# Nanobody mutations at the surface of a ClpS domain

The target is a ClpS adaptor core domain-containing protein from the Bacteroidota/Chlorobiota group. Its modelled binding site is a helical surface with an adjoining loop, and the binder is a 119-residue nanobody.

Target sequence: MEEVKTFSGSGTGQDVERKLILFNSNHFWEEVITQLQKATGFDLVHCEQIAIIAHTKGKAVVKSGDMEDLMKIESILKEINLVTKIE

Starting nanobody: QGQLVESGGGLVQPGGSLRLSCADAGSTSGFSPMAWYRQAPGKERELVARIFSGSFTEYADFVKGRFTISRDNAKSTLYLQMNSLKPEDTAMYYCAREEWVGGGINPYWGQGTRVTVSA

All structures and outcomes here are computed predictions, with no assay behind them. Numbering runs sequentially along each chain and follows no antibody scheme.

At the start, the binder's CDR1 lies against target W29, E30, I33 and L44. CDR2 meets target W29 and the helix from L44 to I52, while CDR3 runs along target H27 to W29 and reaches H55. Each mutant is made from, and compared with, the parent sequence, meaning the best design so far.

## G to V at position 103

If G to V at position 103 is applied to the binder, binding is predicted to stay about flat. This CDR3 glycine only grazes target N24 and H55, and valine does the same, so the added side chain seems to find little to grip. The mutation is not kept.

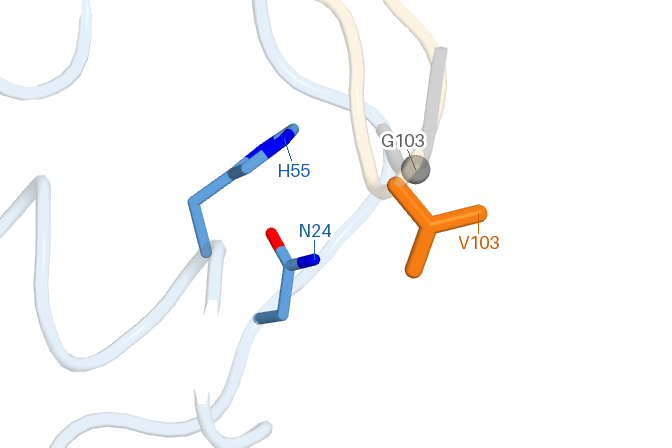
G to V at position 103, with the old residue in gray, the new side chain in orange, and target N24 and H55 in blue. Each close-up shows one of several predicted models, with close polar atoms joined by dashes; the text counts only contacts that most of the models share.

## P to A at position 33

Predicted affinity after P to A at position 33 is reduced. The CDR1 proline rests against target W29, whereas the alanine mutant cannot be placed reliably. Proline rings pair well with aromatic faces and stiffen loops, and alanine may give up both benefits. Proline stays.

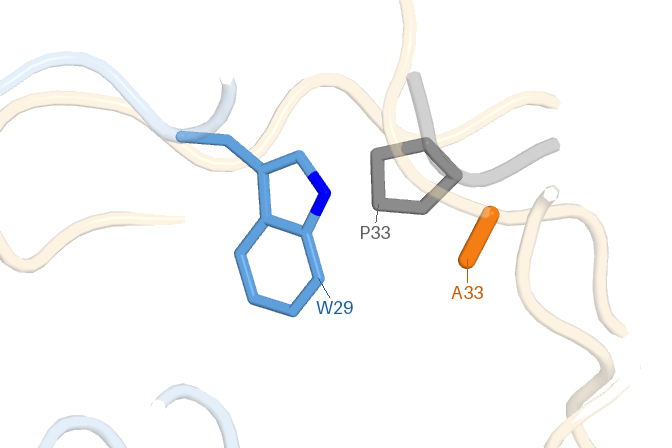
P to A at position 33, beside target W29.

## V to R at position 101

In the modelled complex, the mutant with V to R at position 101 binds more favorably than the parent sequence. Valine in this CDR3 position leans on target F28. Arginine keeps that contact and also reaches target N26, packing against it and forming a hydrogen bond.

A long hydrocarbon stem with a polar tip plausibly suits this pairing of an aromatic ring and an amide. Although binder F56 loses touch with target Q49, the mutant becomes the parent sequence.

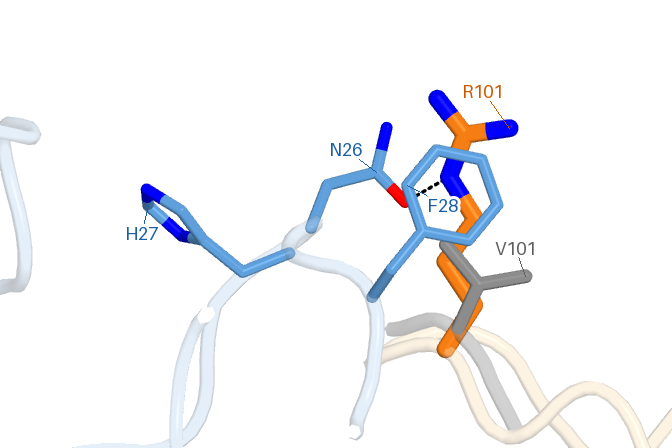
V to R at position 101, with target N26, H27 and F28.

## S to R at position 53 and S to G at position 55

With S to R at position 53 and S to G at position 55, the binder is expected to hold the target more strongly. In the parent sequence, S53 hydrogen-bonds to target E48 through both side chain and backbone. Arginine keeps only the backbone bond and lies against target L44. Binder S55 skims target V45 and E48, and glycine skims just E48.

Nearby, binder F56 gains packing with target V45, E48 and Q49, while binder F52 loses its contact with E48. CDR2 may sit better on the helix, but neither mutation can be credited alone. Both are carried forward.

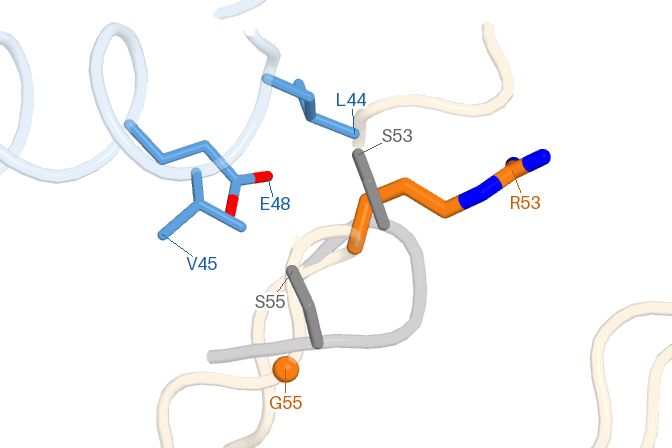
S to R at position 53 and S to G at position 55, with target L44, V45 and E48.

## R to H at position 101 and G to N at position 102

Per the model, R to H at position 101 with G to N at position 102 probably impairs recognition severely. Binder R101 normally engages target N26, H27 and F28, while the G102 backbone hydrogen-bonds to target H55 and the backbone of S25 and H27. The mutant has no dependable placement, so the loss cannot be traced to a particular contact or mutation. Neither is kept.

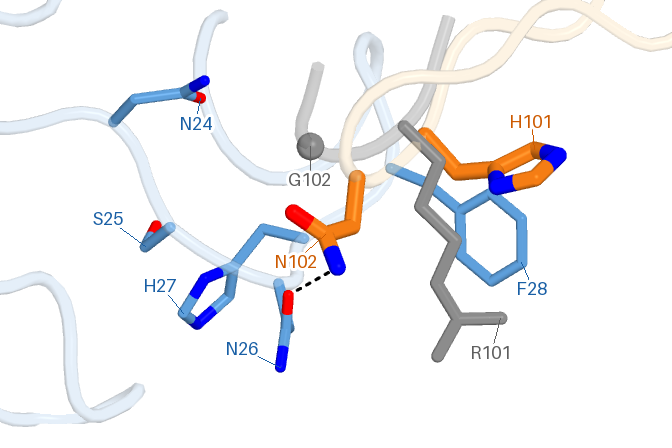
R to H at position 101 and G to N at position 102, with target N24 through F28.

## F to V at position 52

When F to V at position 52 is introduced into the parent sequence, predicted binding declines sharply. The CDR2 phenylalanine bridges target W29 and I52. Valine is also hydrophobic but is probably too short to span them, though the mutant's geometry is uncertain. F52 remains.

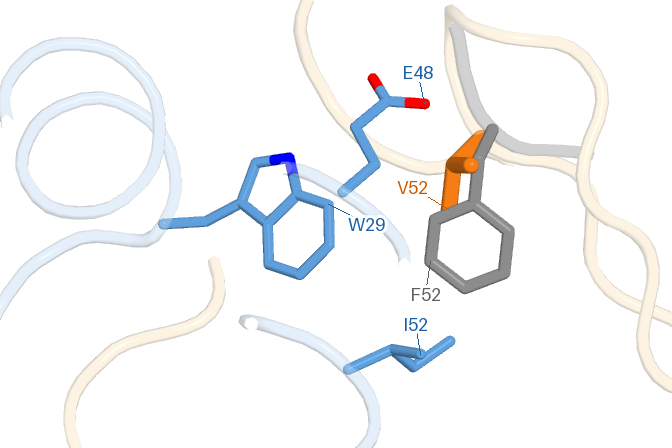
F to V at position 52, with target W29, E48 and I52.

## G to K at position 102

If G to K at position 102 is applied, binding is expected to go down. Lysine retains the backbone bond to target S25 and packs against S25 and N26, but it lacks glycine's bonds to H27 and H55. Binder R101 picks up a backbone bond to target H55 while losing its packing on N26. A side chain here seems to disturb the close pairing of the two backbones, and glycine is retained.

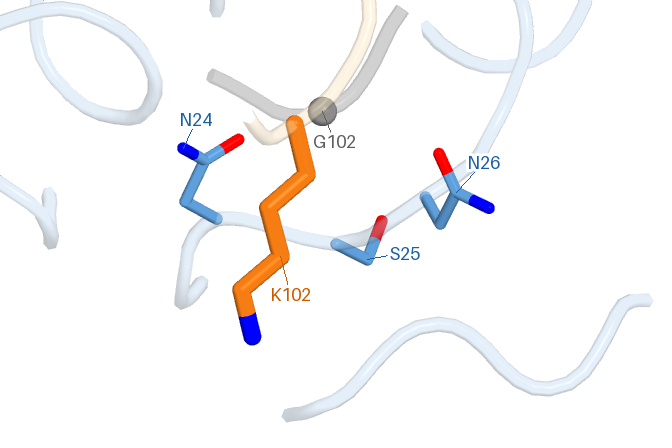
G to K at position 102, with target N24, S25 and N26.

## F to R at position 56 and G to E at position 102

Computed affinity after F to R at position 56 and G to E at position 102 is greatly reduced. Binder F56 covers target V45, E48 and Q49, and G102 pairs with the target loop, but neither replacement can be located with confidence. Losing glycine may hurt as it does in the lysine mutant, although the two effects cannot be separated. Both mutations are dropped.

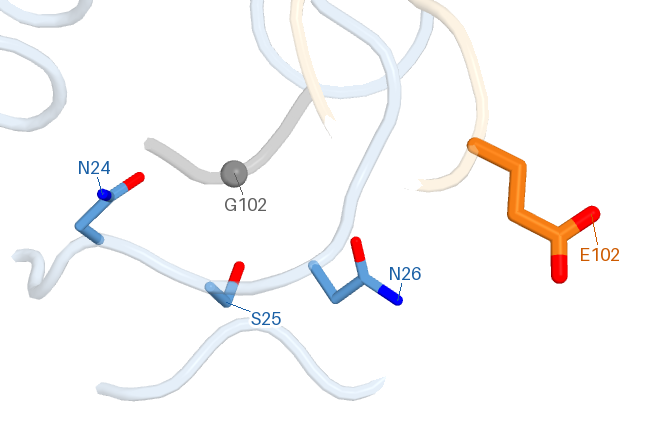
G to E at position 102, with the mutant laid onto the earlier design's pose beside target N24, S25 and N26.

## F to I at position 56

In the modelled complex, the mutant with F to I at position 56 binds far more favorably than the parent sequence. Isoleucine preserves the contacts with target V45, E48 and Q49 and adds I52.

Its compact, branched shape may nest against the helix better than a flat ring does. Glutamate and glutamine have hydrocarbon stems, so this patch can be more hydrophobic than its sequence suggests. I56 joins the parent sequence.

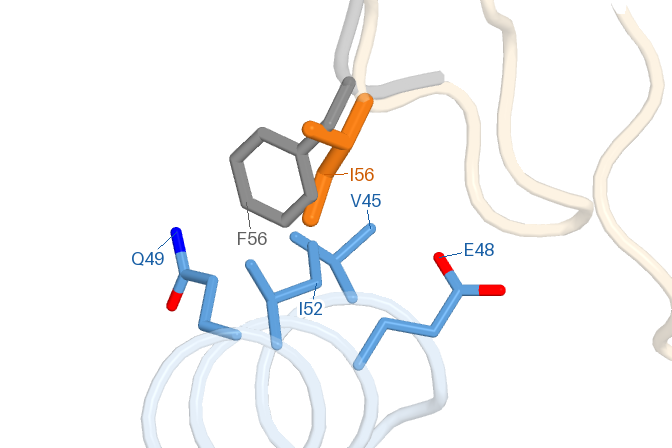
F to I at position 56, with target V45, E48, Q49 and I52.

## R to N at position 101

Given R to N at position 101, the nanobody is predicted to bind much less strongly. Arginine hydrogen-bonds to target N26 and lies along N26 and F28, while the asparagine mutant yields no trustworthy arrangement. Asparagine lacks both arginine's reach and the hydrophobic surface of the original valine, which may be why polarity alone falls short. R101 stays.

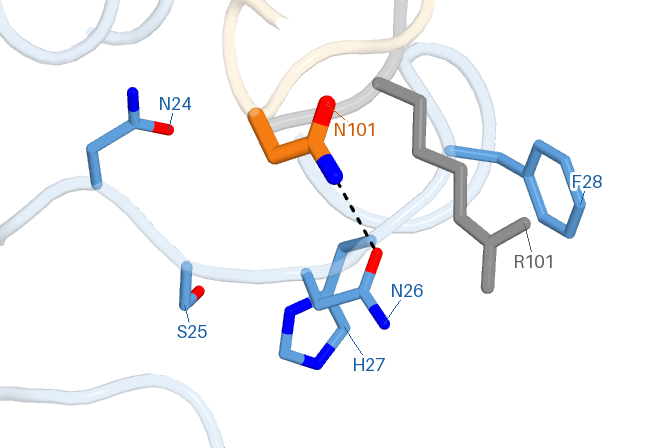
R to N at position 101, with target N24 through F28.

## W to S at position 100 and G to Y at position 102

Per the model, W to S at position 100 plus G to Y at position 102 probably weakens recognition a great deal. Binder W100 packs against target W29 and H55 and pairs with the W29 backbone. The G102 backbone bonds to target N24, S25, H27 and H55.

How the mutant sits is unclear. Removing a large ring could cost packing, and adding one could crowd the loop. Neither mutation is retained.

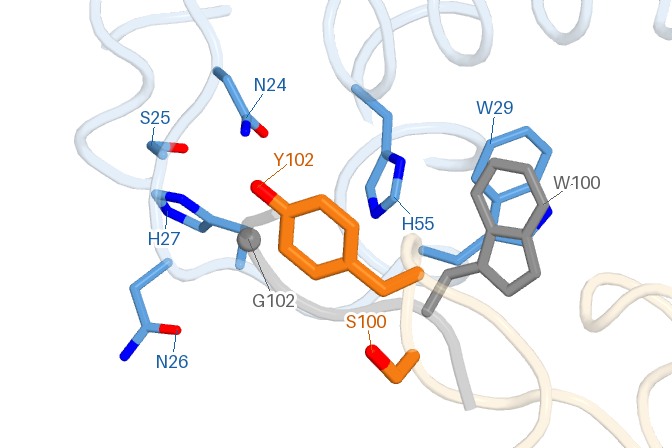
W to S at position 100 and G to Y at position 102, laid onto the earlier design's pose, with target N24 through H27, W29 and H55.

## G to S at position 103

When G to S at position 103 is introduced, predicted binding holds roughly steady. Serine, like glycine, only brushes target N24 and H55. That histidine loses a backbone bond from binder G104 and packing from I105, which suggests that these contacts contribute little. The parent sequence is unchanged.

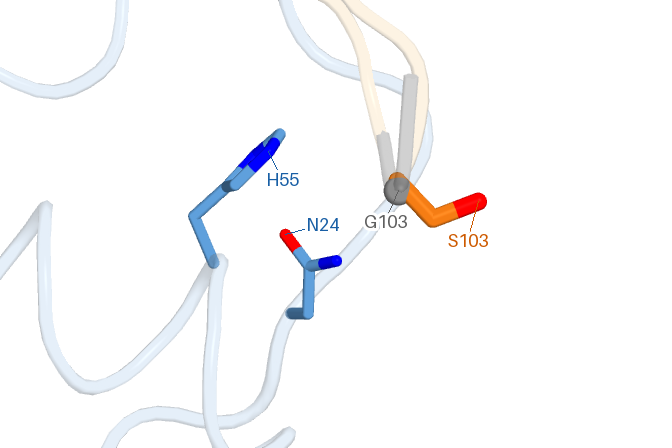
G to S at position 103, with target N24 and H55.

## F to Q at position 52 and G to I at position 54

If F to Q at position 52 and G to I at position 54 are applied, binding is predicted to fall steeply. In the parent sequence, F52 contacts target W29, E48 and I52, and the G54 backbone bonds to E48. The mutant's contacts are unresolved. Glutamine removes an aromatic surface and isoleucine may strain the CDR2 turn, so either could be responsible. Both are discarded.

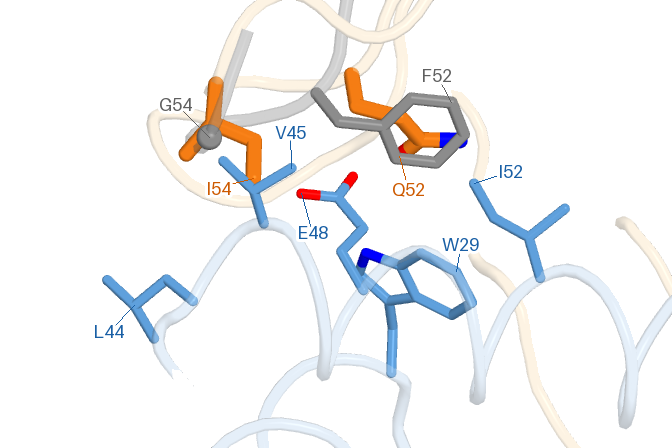
F to Q at position 52 and G to I at position 54, with target W29, L44, V45, E48 and I52.

## R to W at position 53

Modelled affinity after R to W at position 53 is much lower. Tryptophan keeps arginine's contact with target L44 and backbone bond to E48, and adds packing against V45 and E48. Binder W100 also gains target T56.

However, binder I56 loses target V45 and E48, and binder P33 loses W29. The bulky ring appears to take over surface that I56 uses and to shift the rest of the interface, so a local gain can be an overall loss. R53 is kept.

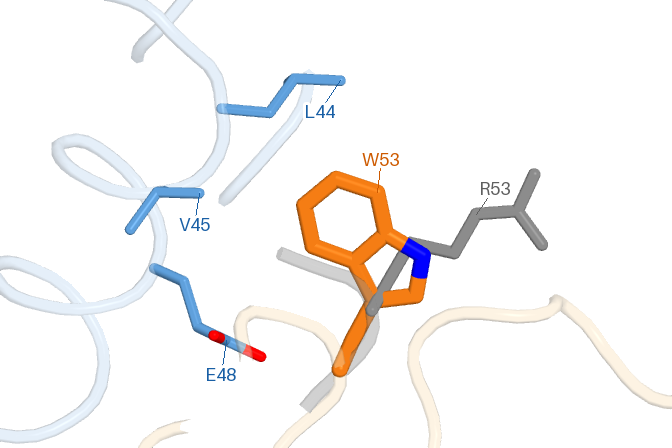
R to W at position 53, with target L44, V45 and E48.

## G to L at position 103

In the modelled complex, the mutant with G to L at position 103 binds about as favorably as the parent sequence. Leucine makes the same glancing contact with target N24 and H55 as glycine, and binder G104 loses its backbone bond to H55. Together with valine and serine, this points to a tolerant position at the rim. Glycine stays.

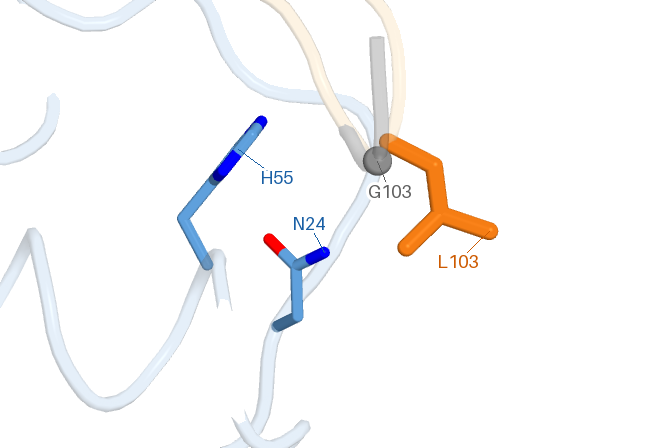
G to L at position 103, with target N24 and H55.

## P to S at position 33 and F to D at position 52

With P to S at position 33 and F to D at position 52, the nanobody is expected to bind far less strongly. Both original residues press against target W29, and F52 also meets E48 and I52. No reliable geometry emerges for the mutant. The pair probably strips hydrophobic cover from W29, and aspartate may also repel E48. Neither is carried forward.

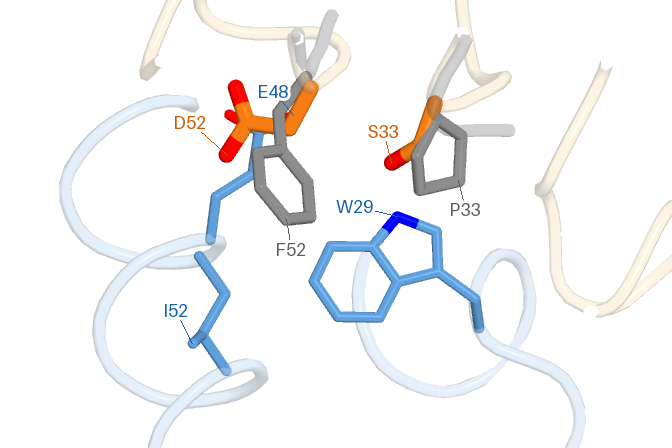
P to S at position 33 and F to D at position 52, laid onto the earlier design's pose, with target W29, E48 and I52.

## W to R at position 100

Per the model, W to R at position 100 probably damages recognition badly. Arginine bonds to the backbone of target N26 and rests on F28, giving up tryptophan's packing on W29 and H55 and its backbone pairing with W29. Binder G104 also loses its bond to target H55. The new contacts seem a poor substitute for a broad aromatic anchor, and W100 remains.

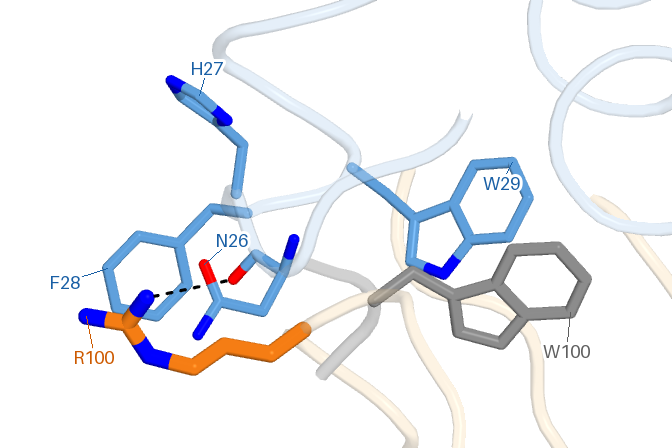
W to R at position 100, with the old binder laid onto the new pose beside target N26 through W29.

## I to K at position 56

When I to K at position 56 is introduced, predicted binding declines sharply. Lysine keeps only target I52, losing isoleucine's contacts with V45, E48 and Q49. Despite the acidic E48, this patch seems to reward hydrophobic fit over a complementary charge. The mutation is not kept.

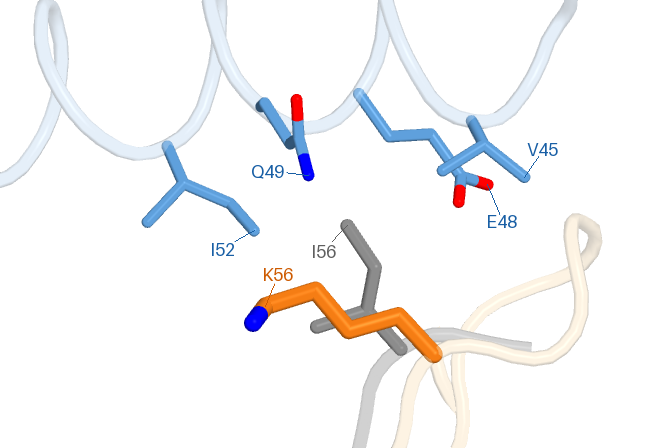
I to K at position 56, with target V45, E48, Q49 and I52.

## What this target wants from a binder

The best design of the series combines S to R at position 53, S to G at position 55, F to I at position 56 and V to R at position 101. It is predicted to bind far better than the start, with a confidently modelled interface.

Final sequence: QGQLVESGGGLVQPGGSLRLSCADAGSTSGFSPMAWYRQAPGKERELVARIFRGGITEYADFVKGRFTISRDNAKSTLYLQMNSLKPEDTAMYYCAREEWRGGGINPYWGQGTRVTVSA

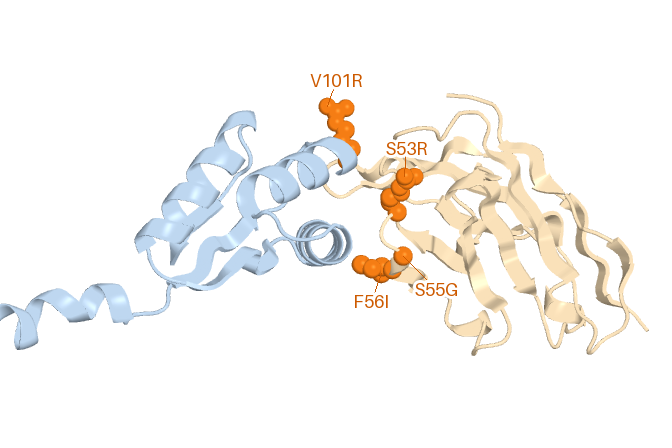
The whole final complex, with the target in pale blue, the binder in pale orange and side chains that differ from the start as orange spheres.

The predictions favor surrounding target W29 with rings, supplied by binder P33, F52 and W100. On the neighboring helix they favor a branched hydrophobic residue, isoleucine, at binder position 56, along with R53 and G55, which are supported as a pair. Along the target loop they favor a long arginine at binder position 101, reaching target N26 and F28, and glycine at 102 for close backbone pairing. Binder position 103 accepts valine, serine or leucine without clear benefit.

The predictions argue against shrinking binder positions 33 or 52, replacing the aromatic ring at 100, or putting a short polar residue at 101. They also disfavor a side chain at 102, a positive charge at 56, and a bulky ring at 53 that competes with I56.